# An antibody Fv against immunity protein 51

The starting design is an antibody Fv whose heavy chain (HC) and light chain (LC) sit across strands and loops of immunity protein 51, from a polymorphic toxin system of Actinomycetes. All structures and binding outcomes here are computed rather than measured.

Target sequence: MTDPSYKVGGVTDRSTYAPFVFFEYDHRPGTYCLMLSDDCMADTAPVFKECDREGDGGGWNGVARSSLESRSPDLAPLITLESEPNMFVALSEDPFALQTLARYLQEAFQTPPILRALINTASPAWFA

Starting design: VH: QVQLVQSGAEVKKPGASVKVSCKASGYTFTKYYIHWVRQAPGQGLEWMGRIKPSDGLTKYAPRLQDRVTMTRDTSTSTVYMELSSLRSEDTAVYYCARLDSTSKESYWGQGTTVTVSS VL: DVVMTQSPLSLPVTLGQPASISCKSSQSLGDPNLGNFLHWFQQRPGQSPRRLIYKTSKRDSGVPDRFSGSGSGTDFTLKISRVEAEDVGVYYCMQSSPVESTFGQGTRLEIK

Folding the sequences together gives this model.
Amino acid sequence: MTDPSYKVGGVTDRSTYAPFVFFEYDHRPGTYCLMLSDDCMADTAPVFKECDREGDGGGWNGVARSSLESRSPDLAPLITLESEPNMFVALSEDPFALQTLARYLQEAFQTPPILRALINTASPAWFA
Amino acid sequence: QVQLVQSGAEVKKPGASVKVSCKASGYTFTKYYIHWVRQAPGQGLEWMGRIKPSDGLTKYAPRLQDRVTMTRDTSTSTVYMELSSLRSEDTAVYYCARLDSTSKESYWGQGTTVTVSS
Amino acid sequence: DVVMTQSPLSLPVTLGQPASISCKSSQSLGDPNLGNFLHWFQQRPGQSPRRLIYKTSKRDSGVPDRFSGSGSGTDFTLKISRVEAEDVGVYYCMQSSPVESTFGQGTRLEIK
């Protein structure tokens, strides 16, 4: 079965923002999701631990809030964080807001100094 | 161990409101969604909505969103479900539940019977 | 809204025989690993519900291995390999995502 990578509008993008997955819900057109599953979180768990945080869905909530508040605060109201401990989830009806967040989070995922800075400057309340 | 303990049974008249509480213990309250599910006599389960205790973010079933409000008090680890403009059709057992897959177990309150009668 | 339709609604079964319950969604739930999941619940007479299966096929803790789940897209199945007396009750499928959840109408399993 062929996955339609690189498309928006009812399809799943597993590649552009890897390891984050960007997709539109089939059952709710116009609602978009940016997701990271717990199996991918293992790669960054040590960086969170260095900062006395858990690298779970709540951990990535904190990083998402930190990156939005510092780089694109006008986008924060457009994005809702719906994470569980085993899954980071960000929702928006504005796909470009989520794609912007996706780029920020991918950069942090790939770059430990950036991830550490985002964790350390975030409000503690954002990690719940 | 995880517990969800609900407030007691309520009898209400049509047009009134009811507020059911669900006190959580045995886990980090702010980490997990709490769902509300009701069941009218002889009927199936109906999902009403859920709340994220850390920030109070809610999603409600579209059929109920005009009448339901879910809130929480993090200092008491308690969530609340309030249903307004009650009708006889709202007579049901109301459950709070934690339904995440992290613990590989679901946790349910004991249920709160709400009876709406004239 | 995603409508979950179960069949059969009533399922009489002889003890020791297999049982199968179907759940169909009105819209595709998409990739079973992405954000819109299918779960199965059991409600015994007079009790609160309990989850049996989460994310299509994963058993909750303490659920016997005679229960199994499968499916994808719009078609999902709960199977009981050998029905026991304690399995009497109503079974519900539920789809869940961060934006909404809905239950099927239920399948009443009874011993004939």

Numbering is sequential along each chain. Binder residues carry HC or LC, and unprefixed residues belong to the target.

The HC faces acidic loops: HC K31 forms salt bridges with E54 and D56, while HC Y33, HC R50 and HC L57 surround E82. The LC covers strand residues V21, F23, M35, M87 and V89 and reaches R14, H27 and R28. Each variant is made from, and compared with, the template, the best design so far.

## The HC against E82

The first variant changes Y to F at HC position 33. The tyrosine lies against E82 and E84 and hydrogen-bonds to the side chain and backbone of E82. With this change, the binder's predicted hold tightens, and the variant becomes the template. Phenylalanine keeps the packing without the hydrogen bonds, suggesting that the hydroxyl does not repay the cost of shedding its water.

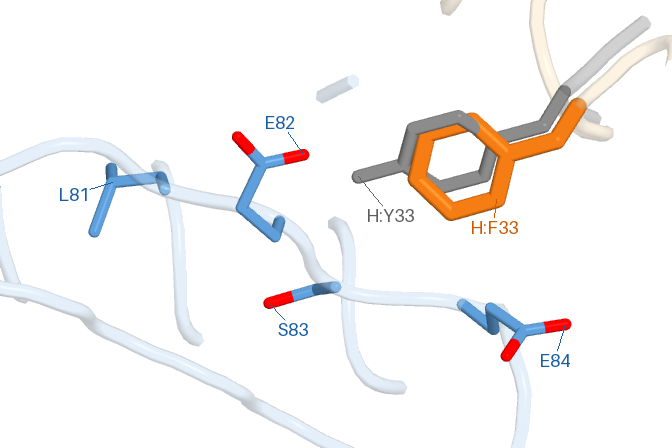
Y to F at HC position 33, with the old side chain gray, the new one orange and target residues L81, E82, S83 and E84 blue. Dashes in these pictures mark polar contacts in a single prediction; the text counts only contacts that most of the models share.

## LC CDR1 and the strands

LC L34 rests on V21, F23 and M35. Given L to W at this position, the binder is expected to bind much less readily. Tryptophan retains F23 and M35 but loses V21, and the hydrogen bond from LC N36 to H27 disappears. The indole is probably too bulky for this patch.

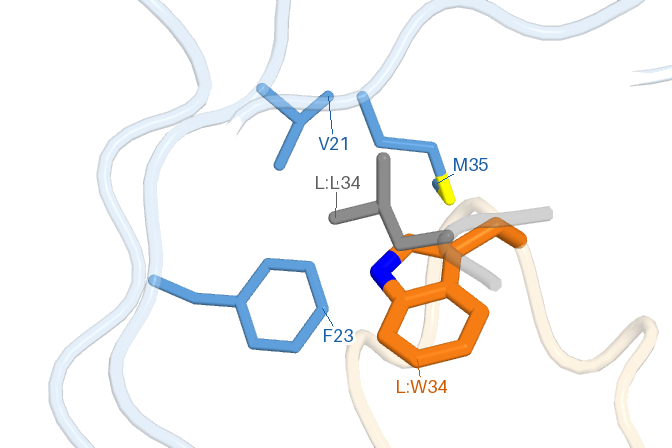
L to W at LC position 34 beside V21, F23 and M35, with the old binder overlaid on the new pose.

Next comes G to D at LC position 35, where glycine only grazes Y25 and M35. For predicted binding, the change is detrimental. Aspartate finds no lasting partner, so it may bring an uncompensated charge or restrict a backbone that needs glycine's freedom.

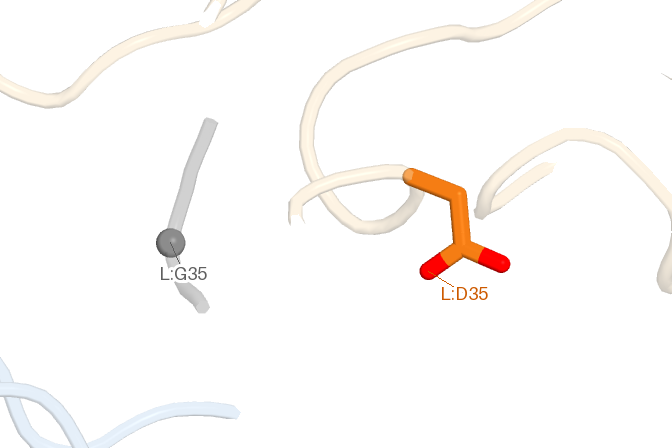
G to D at LC position 35, with the old binder overlaid on the new pose.

D to N at LC position 31 alters a residue that forms a salt bridge with R14. The change appears detrimental to modelled binding. Asparagine makes only glancing contact with R14. Since the side chains are similar in size, the negative charge is probably what matters.

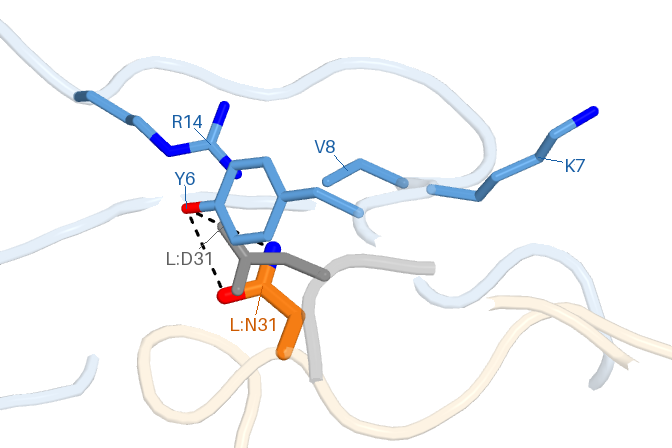
D to N at LC position 31, near Y6, K7, V8 and R14.

## The HC rim

D to I at HC position 55 replaces a residue with no persistent target contact. The computed hold loosens greatly. Isoleucine makes no persistent contact either, yet the binder shifts on the target. Direct contacts do not explain the result, though aspartate may help shape its own loop.

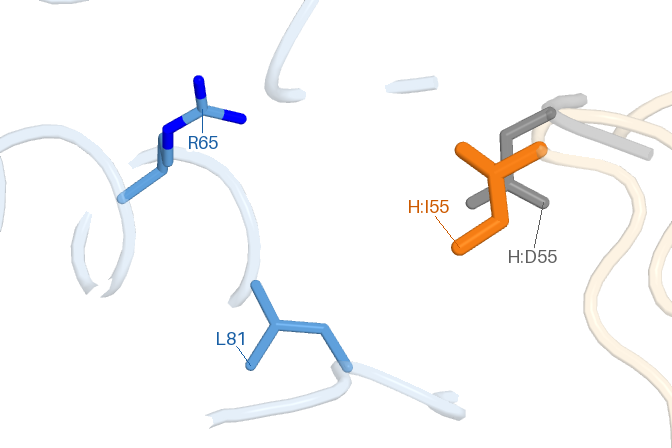
D to I at HC position 55, with R65 and L81.

HC T102 brushes P85 and N86. With T to R at this position, the binder is predicted to bind less readily. Arginine nevertheless forms a salt bridge with E54, hydrogen-bonds to the P85 backbone and lies along P85 and N86. Ordering and desolvating so long a side chain may cost more than these contacts return.

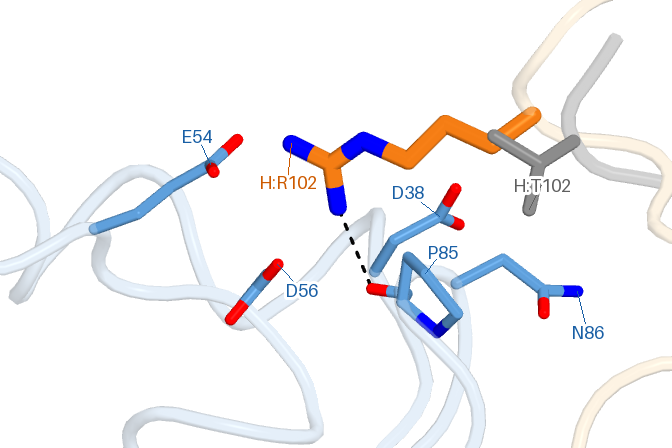
T to R at HC position 102, among D38, E54, D56, P85 and N86.

## Around H27, R28 and E82

The next change is V to D at LC position 99, where the template's valine leans on H27. For binding to the target, it is predicted to be strongly detrimental. No reliable arrangement of the complex emerges, so new contacts cannot be read. Burying a carboxylate in place of a nonpolar group is a plausible cause.

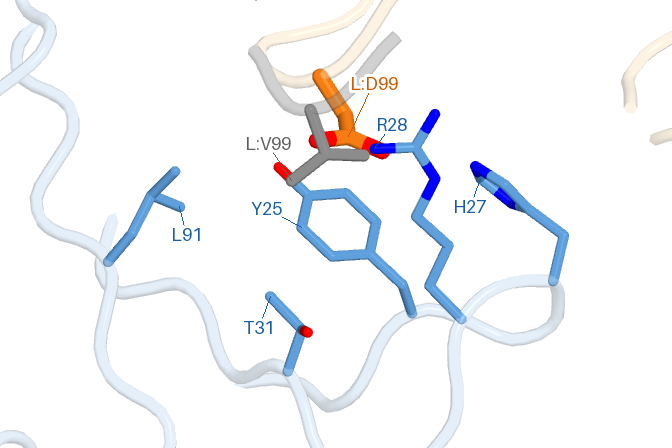
V to D at LC position 99, with Y25, H27, R28, T31 and L91.

K to E at HC position 59 reverses the charge of a residue at the fringe of E82. This appears highly detrimental to computed binding. Glutamate pairs with R28 but also presses against the like-charged E82. Meanwhile HC K31 loses its salt bridge to E54, and LC F37 leaves M87. Repulsion from E82 probably outweighs the new pairing.

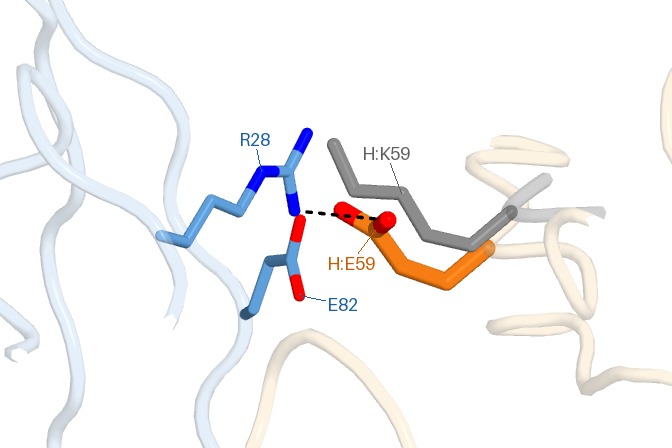
K to E at HC position 59, with R28 and E82.

## The nonpolar contacts of the LC

Another variant changes L to T at LC position 34, the leucine over V21, F23 and M35. The modelled hold loosens. Threonine merely skims F23 and Y25, and seems too short and polar to cover the patch. Together with the tryptophan result, this points to a medium-sized hydrophobic side chain.

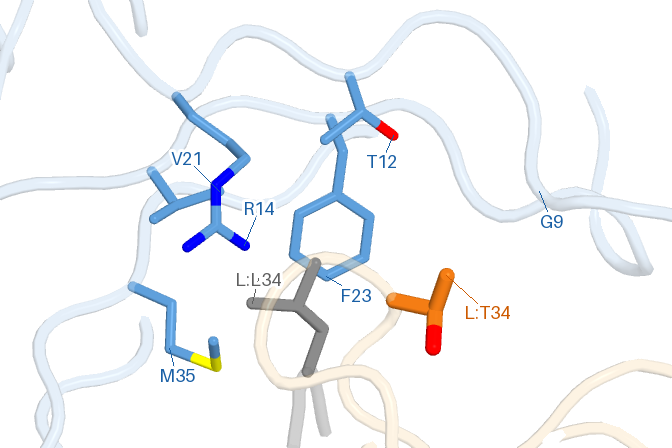
L to T at LC position 34, near T12, R14, V21, F23 and M35.

V to L at LC position 99 lengthens the side chain that touches H27. The binder is now expected to bind more readily, and this variant, which retains HC F33, becomes the template. Leucine settles against Y25 and R28, probably filling the space better while remaining nonpolar. The LC F37 contact with M87 is lost, as is the LC N36 hydrogen bond to H27. That bond also vanishes in several rejected variants, so its loss alone says little about an outcome.

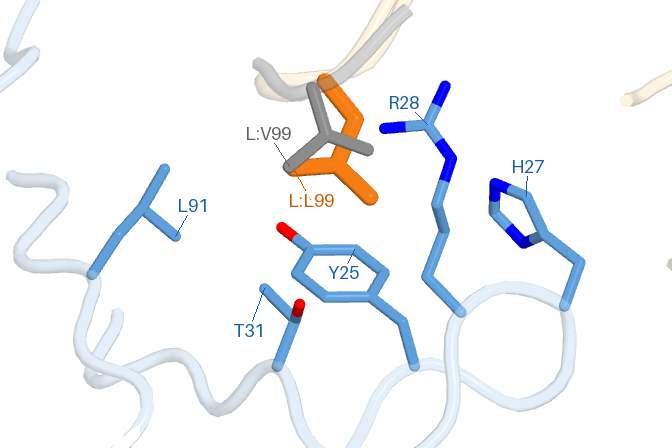
V to L at LC position 99, with Y25, H27, R28, T31 and L91.

Its neighbour LC P98 sits on V89. For predicted binding, P to V at this position is detrimental. Valine reaches E82 and L91 as well as V89, but HC T102 loses touch with N86, and LC N33 with V21. Proline's restraint on the loop may be worth more than the wider contact.

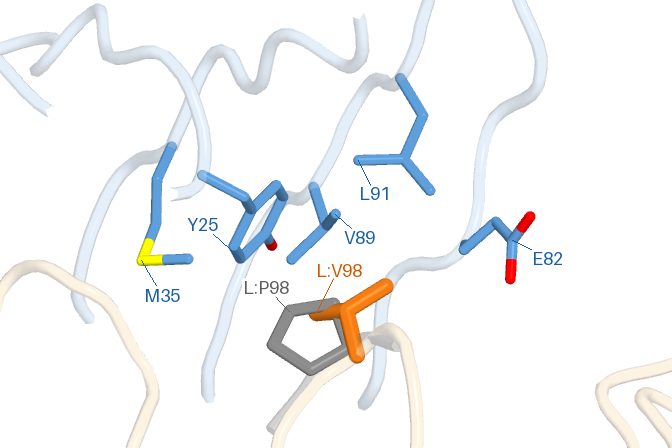
P to V at LC position 98, among Y25, M35, E82, V89 and L91.

G to V at LC position 35 replaces a glycine that now lightly touches M35 and M87. The change appears detrimental to modelled binding. Valine gains no stable contact, and the binder moves, bringing LC K58 into a salt bridge with D39. Since charged and nonpolar replacements both fare worse, the loop likely depends on glycine's small size or backbone angles.

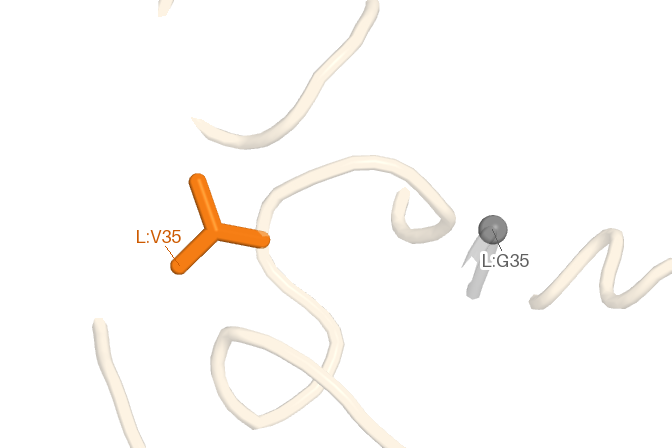
G to V at LC position 35, with the old binder overlaid on the new pose.

## Along the target's loops

F to Y at HC position 33 restores the hydroxyl to the ring lying against E82 and E84. With it, the predicted hold loosens sharply. Tyrosine hydrogen-bonds to the E82 backbone, but here the packing is lost. Both directions of this exchange suggest that the site suits a ring without a polar tip.

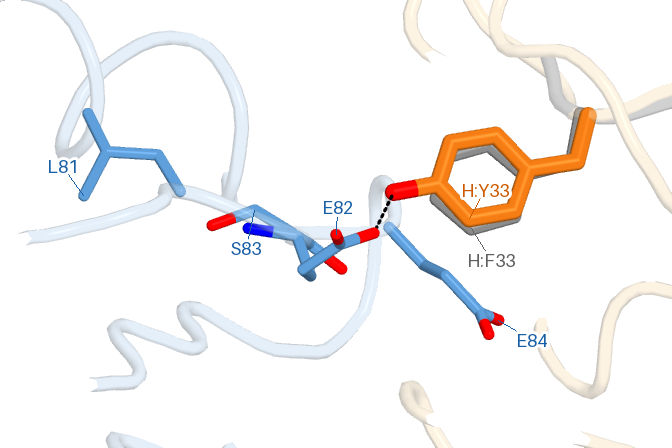
F to Y at HC position 33, beside L81, E82, S83 and E84.

LC E100 forms a salt bridge with R28 in the template. Carrying E to Q at this position, the binder is expected to bind less readily. Glutamine keeps no regular contact with the target. As at LC position 31, an amide seems a poor substitute for a carboxylate facing arginine.

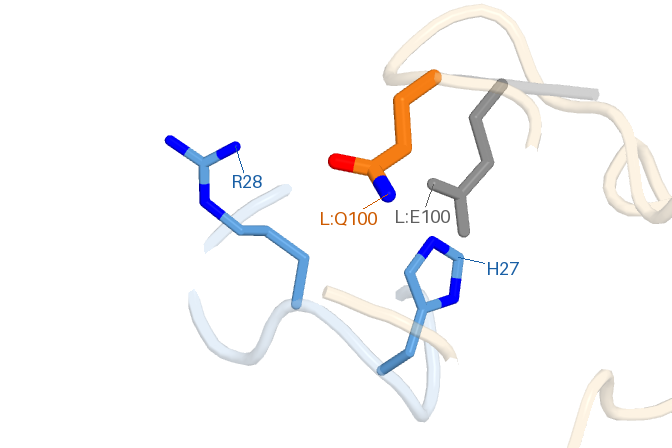
E to Q at LC position 100, with H27 and R28.

T to S at HC position 102 removes a methyl group from a residue now resting against P85 and N86. For computed binding, the change is beneficial, and it joins the template. Serine keeps these contacts, and HC L57 gains contact with T80. The contacts offer no clear explanation, although the arginine and serine results together suggest that a small side chain fits best.

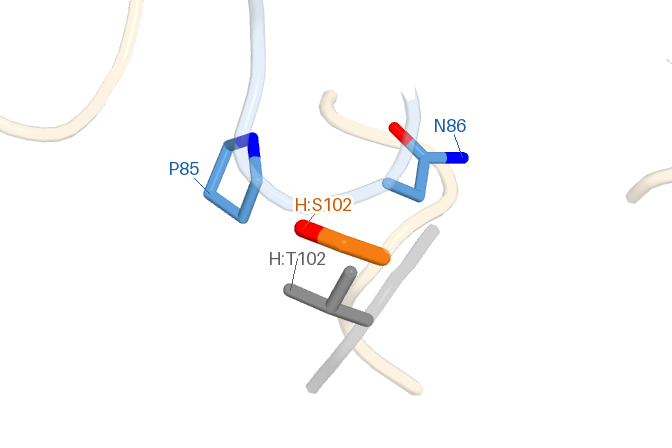
T to S at HC position 102, beside P85 and N86.

## The interface as a whole

The best design combines Y to F at HC position 33, V to L at LC position 99 and T to S at HC position 102. Its predicted binding is far better than that of the starting design, and its interface is modelled with confidence.

Final design: VH: QVQLVQSGAEVKKPGASVKVSCKASGYTFTKYFIHWVRQAPGQGLEWMGRIKPSDGLTKYAPRLQDRVTMTRDTSTSTVYMELSSLRSEDTAVYYCARLDSSSKESYWGQGTTVTVSS VL: DVVMTQSPLSLPVTLGQPASISCKSSQSLGDPNLGNFLHWFQQRPGQSPRRLIYKTSKRDSGVPDRFSGSGSGTDFTLKISRVEAEDVGVYYCMQSSPLESTFGQGTRLEIK

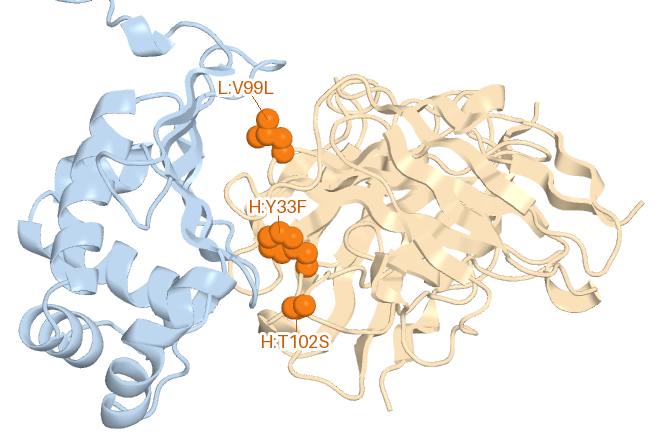
The whole final complex, with the target pale blue, the binder pale orange and side chains that differ from the start as orange spheres.

On the target's acidic side, the predictions favor phenylalanine at HC position 33 against E82 and E84, with positive charge nearby. In the final model HC R50 and HC K59 pair with E82, and HC K31 with E54, though of these only HC K59 is tested by a change. Beside P85 and N86, they favor a small residue at HC position 102.

On the LC side, they favor carboxylates at positions 31 and 100, facing R14 and R28, and leucines at positions 34 and 99, against F23 and against Y25 and R28 respectively. They also favor keeping LC G35, LC P98 and HC D55, perhaps for loop shape.

The predictions argue against an acid at HC position 59 or LC position 99, a bulky or small polar residue at LC position 34, and any side chain chosen only because it adds contacts.